Reading a nanobody interface with methionine-tRNA ligase

This site on methionine-tRNA ligase mixes charged loops with strands rich in nonpolar side chains. A binder has to cover greasy surface while compensating any charged or polar group it takes out of water.

The target sequence is: MISIDEFGKVELRVATITAAEAHPNADRLVVLSVDLGDEQRQLVAGIRAHYTMEELVGRQIVVVANLQPAKLRGVESQGMLLAATDASSGGVIVLSPEKQVAPGSKVS

The starting binder, a nanobody, is: QVQLQESGGGLVQAGGSLRLSCAASGSIFSSYDMGWYRQAPGKEREFVAAIDTDGSTYYRDSVKGRFTISRDNAKNTVYLQMNSLKPEDTAVYYCAADLEEVINFYQYWGQGTQVTVSS

Here is the predicted structure of the unmutated complex.
């Protein structure tokens, strides 16, 4: 179990995907440009098998915004999107707000 | 958690060859995409090569044709065959494992092995 204080260290925000491209060095990775309202970021996510690039653009997602950046097969990722893996099918579904919100909105 | 241990580094003359190995322990190796990165002093760690669980391979342009990545799932080991080595290949080489079942990318890293290519 974790405490409420431990959970409070995680910064969750809504971002809007503004561009999506295949990762040059991996079949399973997508390179996303995302809008957090006050800044733009690049994310790398393992969702290529589950989404077309076209259906990603314009979609809102939930992002862990305070992760240390990492280079994933040579491409920088500045956060992490949240997704559910469906226990029954193995399908991967990104988490989104039910209604559109301003990019950068806090999630709690 | 995966633990990774690199070996096979050393000093070699330009034009020579080395074979790096990375032994994995602790977790199911066959579920991991594997890769090699390198870091020269004062420089950022850079991607070298990757091999996915389905056997697909990827290389940075500067090593294509000279380096070959391979894996042996029975031995939980990934290899980097390095031929036609150049002084600019001098770096600490790190093995990395990416968990295939994690949709958001997470990497486990080895300790590194030094490769020094002299002119």
């Amino acid at each position: 179990m974790i405490s409420i204080d431990e959970f409070g260290k995680v910064e969750l925000r809504v971002a809007t995907i503004t561009a999506a491209e295949a990762h040059p060095n991996a079949d399973r990775l997508v390179v996303l440009s995302v809008d957090l309202g006050d800044e733009q970021r690049q994310l790398v996510a393992g969702i290529r098998a589950h989404y077309t690039m076209e259906e990603l653009v314009g979609r809102q997602i939930v992002v862990v915004a305070n992760l240390q950046p990492a280079k994933l097969r040579g491409v920088e990722s500045q956060g992490m999107l949240l997704a559910a893996t469906d226990a029954s099918s193995g399908g991967v579904i990104v988490l989104s707000p039910e209604k559109q919100v301003a990019p950068g909105s806090k999630v709690s | 958690q995966v633990q990774l241990q690199e070996s096979g580094g050393g000093l070699v003359q330009a034009g020579g060859s080395l074979r790096l190995s990375c032994a994995a322990s602790g977790s199911i190796f066959s579920s991991y995409d594997m890769g090699w990165y390198r870091q020269a002093p004062g420089k950022e760690r850079e991607f070298v090569a990757a091999i996915d669980t389905d056997g697909s391979t990827y290389y940075r342009d500067s090593v294509k044709g000279r380096f070959t990545i391979s894996r042996d799932n029975a031995k939980n080991t990934v290899y980097l065959q390095m031929n036609s080595l150049k002084p600019e290949d001098t770096a600490v080489y790190y093995c990395a494992a990416d968990l295939e079942e994690v949709i958001n990318f997470y990497q486990y890293w080895g300790q590194g092995t030094q490769v020094t290519v002299s002119s």

Every structure and outcome here comes from computation, and none has been measured. Numbering runs sequentially along each chain, without an antibody scheme. All mutations are in the binder, and each mutant is compared with the reference, the best design so far.

At the start, binder D52 forms a salt bridge with target R73 near the like-charged target D27, while binder F105 rests against target L29 and L72. Briefly, what do D52->Y and F105->L do to binding?

Prediction: They impair it greatly. The mutant cannot be placed reliably on the target, so its contacts are unknown. Losing a charge pair and an aromatic contact together may be responsible.

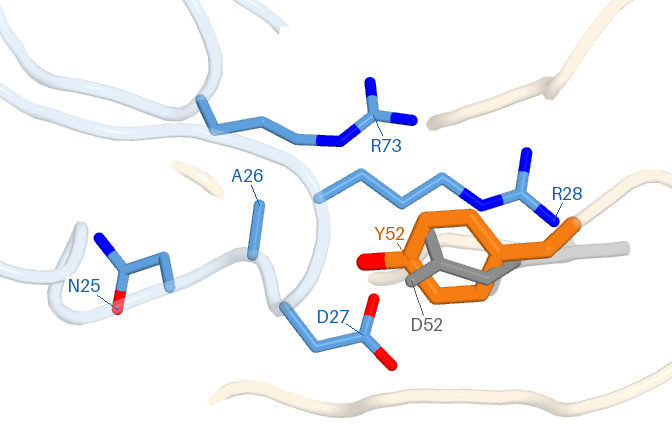
D52->Y near target D27, R28 and R73, with the old side chain gray, the new one orange and target residues blue. These views use one predicted model apiece and draw its polar contacts as dashes; the discussion ignores those that don't recur across predictions.

Binder Y58 lies against target N25 and A26 and hydrogen-bonds to target D27. Binder I103 touches target A83 and V92 and pairs backbones with target G46. How do Y58->F and I103->N affect binding?

Prediction: They enhance it, and this mutant becomes the reference. F58 covers target N25, A26 and D27, while N103 touches target M80 and hydrogen-bonds to the backbone of target A83. Binder D98 loses its salt bridge to target R73, and binder N104 loosens from target M80. The tyrosine hydroxyl seems dispensable, though neither mutation can be credited alone.

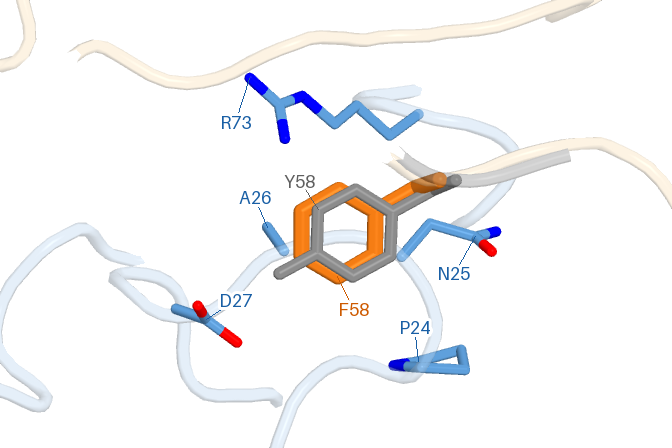
Y58->F beside target N25, A26 and D27.

Binder V102 now pairs backbones with target G46 and touches target G46 and V92, while binder N104 grazes target M80. Do V102->G and N104->I render the binder less effective?

Prediction: No, more effective, and both are carried forward. G102 only brushes target T85 and V92, and I104 has no lasting contact. Binder N103 settles against target A83, while binder F105 leaves target M80. These contacts hardly explain the gain; perhaps glycine lets the CDR3 loop sit more comfortably.

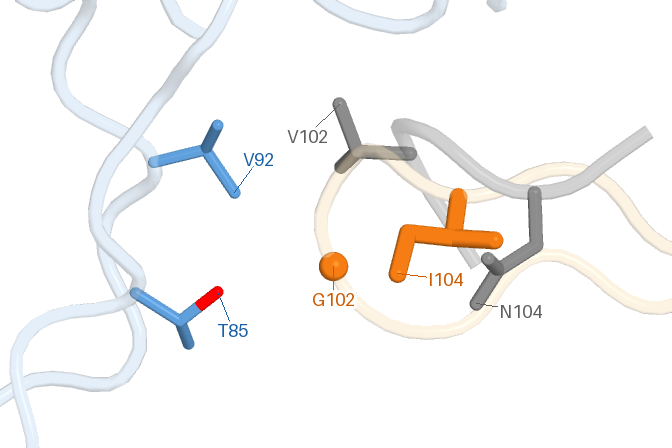
V102->G and N104->I near target T85 and V92, with the old binder laid onto the new pose.

Beside the lightly engaged G102, binder N103 now hydrogen-bonds to the backbone of target L81 and touches target A83. Do G102->L and N103->P make a weaker binder?

Prediction: Yes, far weaker. L102 meets target G46 and V92, and P103 meets target L82. Proline cannot donate a hydrogen bond, and both replacements restrict the backbone, which may outweigh the added packing.

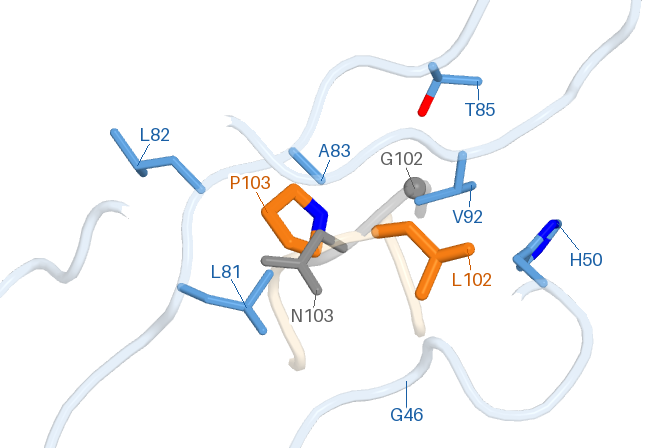
G102->L and N103->P near target G46, L81, L82 and V92.

Binder D98 grazes target R73, binder E100 forms a salt bridge with target R28, and binder F105 touches target L72. Could you say whether D98->E, E100->L and F105->Y improve affinity?

Prediction: Yes, affinity improves greatly, making this the reference. E98 forms a salt bridge with target R73, and L100 lies against target R28 and G46. Y105 covers target L29 and L72 and hydrogen-bonds to target R73. Binder D52 also comes near target D27 again. Glutamate's longer reach and tyrosine's hydroxyl plausibly help enclose target R73, but the three contributions cannot be separated.

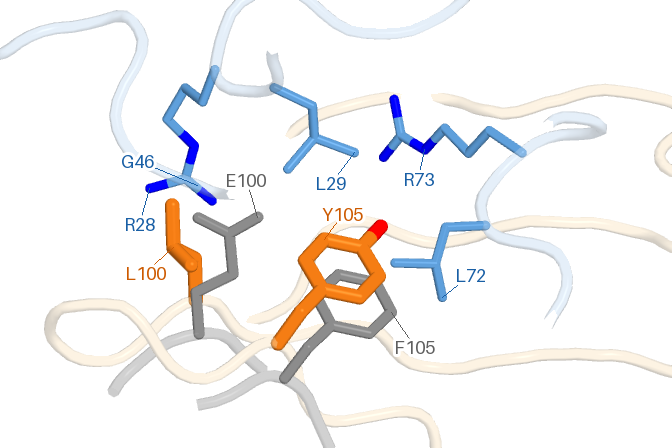
F105->Y and E100->L among target R28, L29, G46, L72 and R73.

Binder D33 forms salt bridges with target R28 and R73, binder G102 skims target G46, T85 and V92, and binder Y105 holds the contacts just described. Would you rate D33->E, G102->V and Y105->R as positive, negative or null for affinity?

Prediction: Strongly negative, most likely. E33 keeps both bridges, and V102 touches target I47 and V92. R105 retains target L72 but hydrogen-bonds to target S77 and the backbone of target G79. Binder L100 loses its packing, and binder N103 stops resting on target L81, suggesting a displaced CDR3.

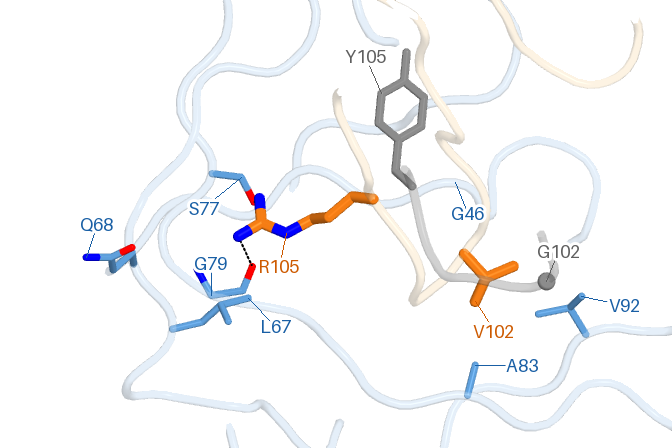
Y105->R and G102->V near target G46, S77, G79 and V92.

Binder A50 sits against target R73, the arginine to which binder Y105 hydrogen-bonds. In short, what do A50->E and Y105->Q do to binding?

Prediction: They impair it. E50 adds a salt bridge to target R73, but Q105 scarcely reaches target L29, L72 and R73, and binder F58 slips off target D27. Another acid apparently cannot make up for the lost ring, and may carry its own cost.

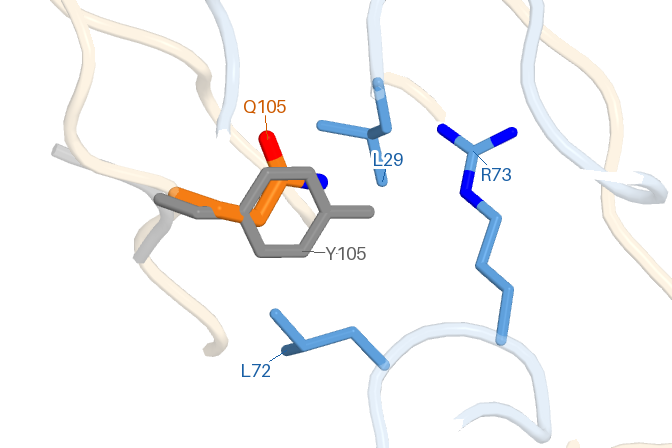
Y105->Q beside target L29, L72 and R73.

Binder F58 covers target N25, A26 and D27, while binder N103 touches target L81 and A83 and bonds to the former's backbone. What effect do F58->N and N103->W have on binding?

Prediction: Binding is impaired. N58 keeps only target N25. W103 hydrogen-bonds to the backbones of target G46 and L81 and spreads over target L81, L82, A83 and V92. These extra contacts do not explain the decline, which may reflect the lost ring at 58 or strain from fitting tryptophan.

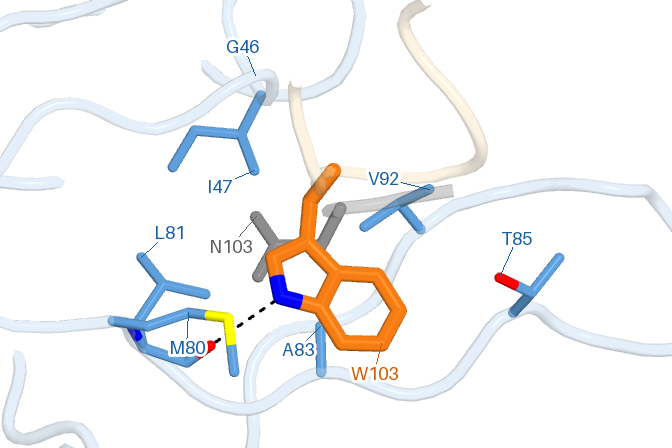
N103->W among target G46, L81, A83 and V92.

Binder Q107 leans on target L72, and binder N103 bonds to the backbone of target L81. Do N103->T and Q107->V leave the binder less effective?

Prediction: Yes, less effective. T103 touches target L81 and A83 without the hydrogen bond, V107 makes no stable contact, and binder Y105 loses its bond to target R73. Both new side chains may be too short for these roles.

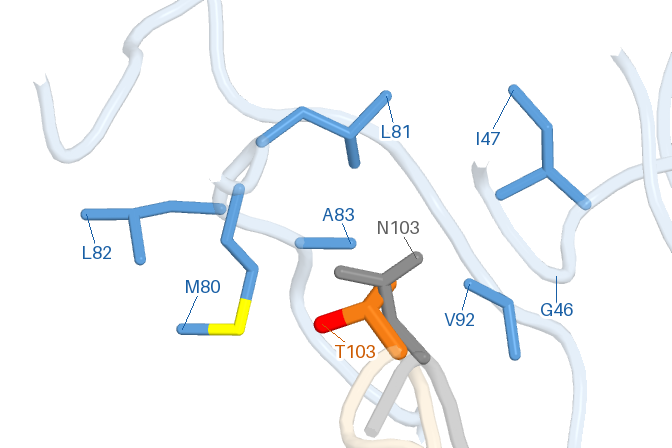
N103->T near target L81, L82 and A83.

Binder S30, in CDR1, has no lasting target contact, whereas binder N103 engages target L81 and A83. Do S30->R and N103->P weaken binding?

Prediction: Yes, binding is weaker. R30 also stays unengaged. P103 touches target L81, A83 and V92 and pairs backbones with target G46, but lacks the bond to target L81. With position 30 out of contact, proline is the likelier cause.

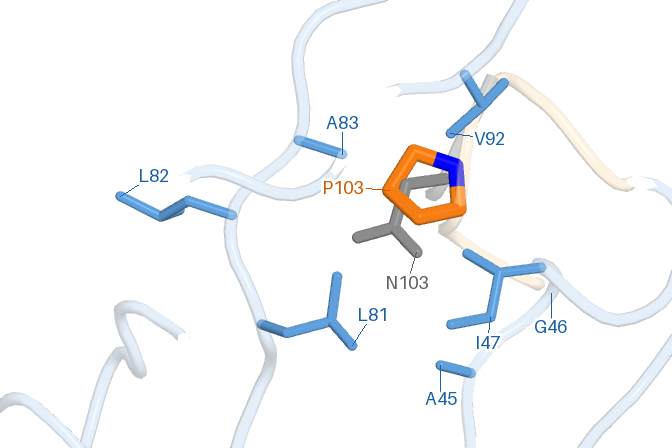
N103->P among target G46, L81, A83 and V92.

Binder L100 rests on target R28 and G46, binder N103 on target L81 and A83, and binder Y105 on target L29 and L72. Can you tell whether L100->E, N103->P and Y105->T improve affinity?

Prediction: No, affinity drops. E100 touches target R28 without a salt bridge, P103 trades the bond to target L81 for one to target G46, and T105 keeps only target L72. Thinner packing and lost side-chain hydrogen bonds could both contribute.

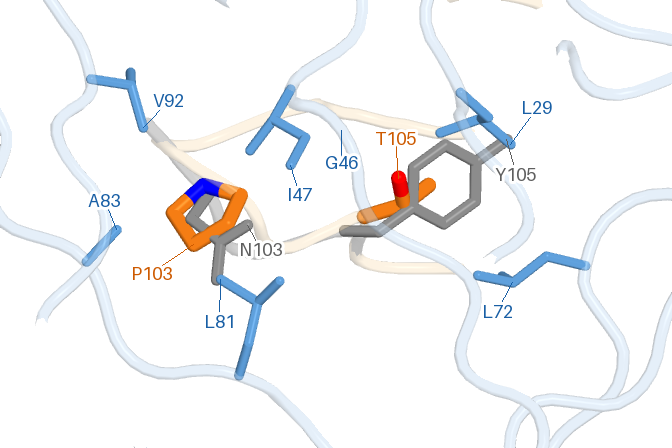
N103->P and Y105->T near target L29, G46, L72 and L81.

Binder D52 and E98 each form a salt bridge with target R73. Are D52->F and E98->A positive, negative or null for affinity?

Prediction: Most likely very negative. No dependable bound arrangement emerges. Neither replacement carries a charge, so target R73 probably loses too much of its acidic surroundings.

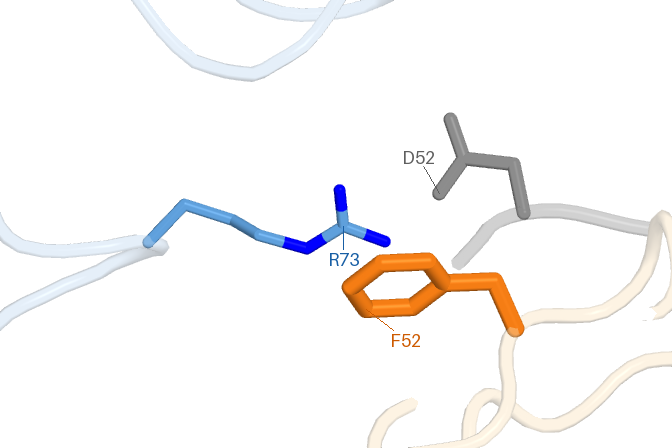
D52->F beside target R73.

Binder Y106 makes no persistent target contact, while binder N103 hydrogen-bonds to the backbone of target L81. Briefly, how does binding respond to N103->P and Y106->R?

Prediction: It suffers. R106 finds no partner, and P103 again bonds to target G46 while touching target L81 and A83. A second decline with proline beside a noncontacting mutation strengthens the case for asparagine.

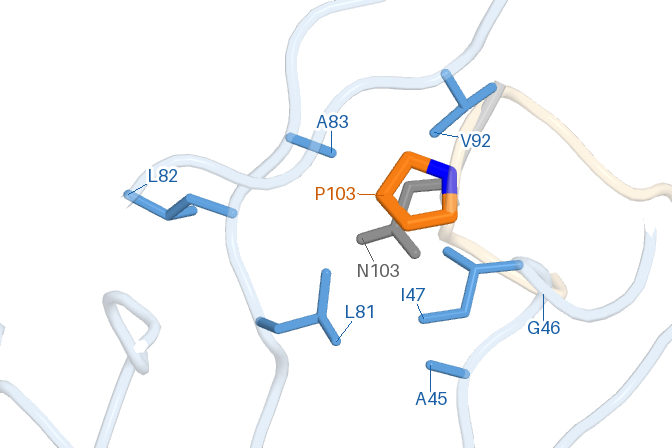
N103->P near target G46, L81 and A83.

Binder F58 spans target N25, A26 and D27, and binder I104 just brushes target M80. What do F58->V and I104->F do to binding?

Prediction: They impair it. F104 settles against target M80, but V58 reaches only target N25, and binder Y105 loses its bond to target R73. As with asparagine at 58, a smaller side chain seems to cover this target loop poorly.

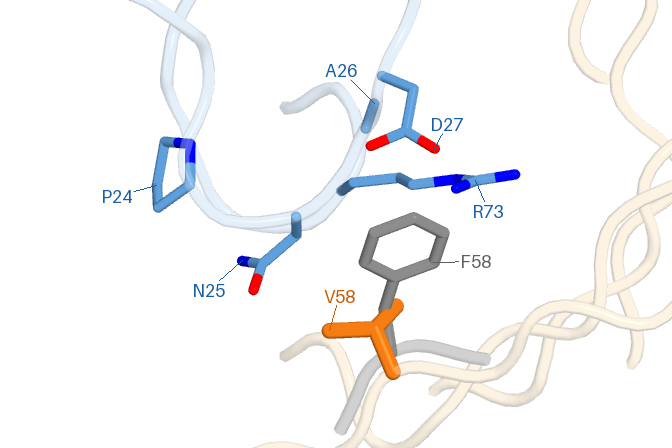
F58->V beside target N25, A26 and D27.

Binder D52 pairs its charge with target R73, and binder Y105 hydrogen-bonds to the same arginine. Do D52->Y and Y105->F render the binder less effective?

Prediction: Yes, far less effective. Y52 touches and hydrogen-bonds to target D27 and R73, while F105 contacts target L29, L72 and R73 without a hydrogen bond. Neutral contacts seem a poor substitute for the salt bridge, even with less repulsion from target D27, and the missing hydroxyl at 105 may add to the cost.

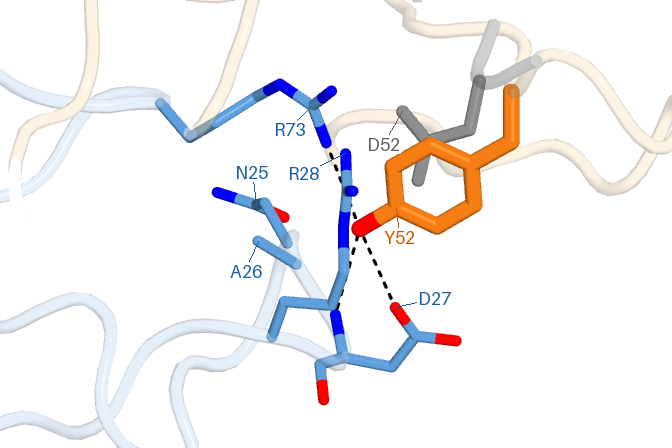
D52->Y near target D27, R28 and R73.

Binder G102 skims target G46, T85 and V92, binder N103 engages target L81 and A83, and binder Y105 covers target L29 and L72 while hydrogen-bonding to target R73. Could you say whether G102->M, N103->Q and Y105->D improve affinity?

Prediction: No, affinity drops sharply. The modelled complex is too uncertain for its contacts to be read. Aspartate may suit the two target leucines poorly, and longer side chains at 102 and 103 may crowd the CDR3 loop, but these effects cannot be told apart.

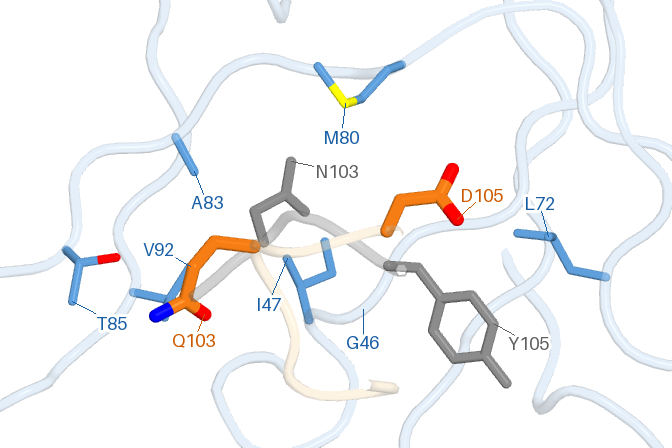
N103->Q and Y105->D near target G46, L72, M80 and A83, with the mutant laid onto the reference's pose.

Binder S56 grazes target D27, close to where binder D52 bridges to target R73. Do D52->Y and S56->R make a weaker binder?

Prediction: Yes, weaker. Y52 again hydrogen-bonds to target D27 and R73, R56 forms a salt bridge with target D27, and binder Q107 gains a bond to the backbone of target K71. The loss is milder than when D52->Y comes with Y105->F, perhaps because of R56, the retained Y105, or both.

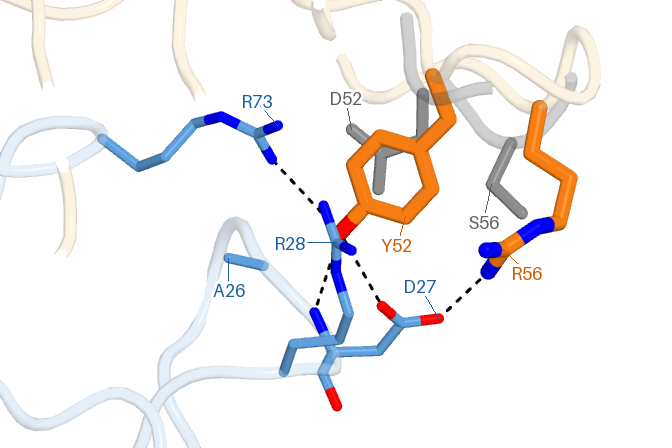
D52->Y and S56->R near target A26, D27, R28 and R73.

The highest-ranked design carries Y58->F, D98->E, E100->L, V102->G, I103->N, N104->I and F105->Y. It is predicted to bind far better than the start, with a confidently modelled interface.

Its sequence is: QVQLQESGGGLVQAGGSLRLSCAASGSIFSSYDMGWYRQAPGKEREFVAAIDTDGSTFYRDSVKGRFTISRDNAKNTVYLQMNSLKPEDTAVYYCAAELLEGNIYYQYWGQGTQVTVSS

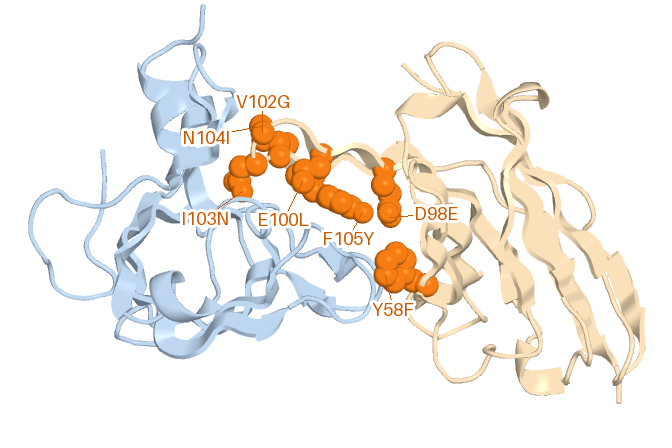
The whole final complex, with the target pale blue, the binder pale orange and side chains that differ from the start as orange spheres.

The predictions favor a binder that surrounds target R73 with acids and aromatic rings. Binder D33, D52 and E98 supply the salt bridges, while binder Y37, F47, A50 and Y105 complete the enclosure. Binder D33 also pairs with target R28, and binder E44 with target K71.

Around this center, they favor phenylalanine at 58 across target N25 to D27, leucine at 100 against target R28 and G46, tyrosine at 105 over target L29 and L72, and glutamine at 107 beside target L72. They also prefer glycine at 102, followed by an asparagine that can bond to the target's backbone.

They disfavor an aromatic in place of binder D52, larger residues at 102, proline at 103, and loss of the rings at 58 and 105, even when new contacts appear. Since every mutant combines mutations, each preference for a single position remains an inference.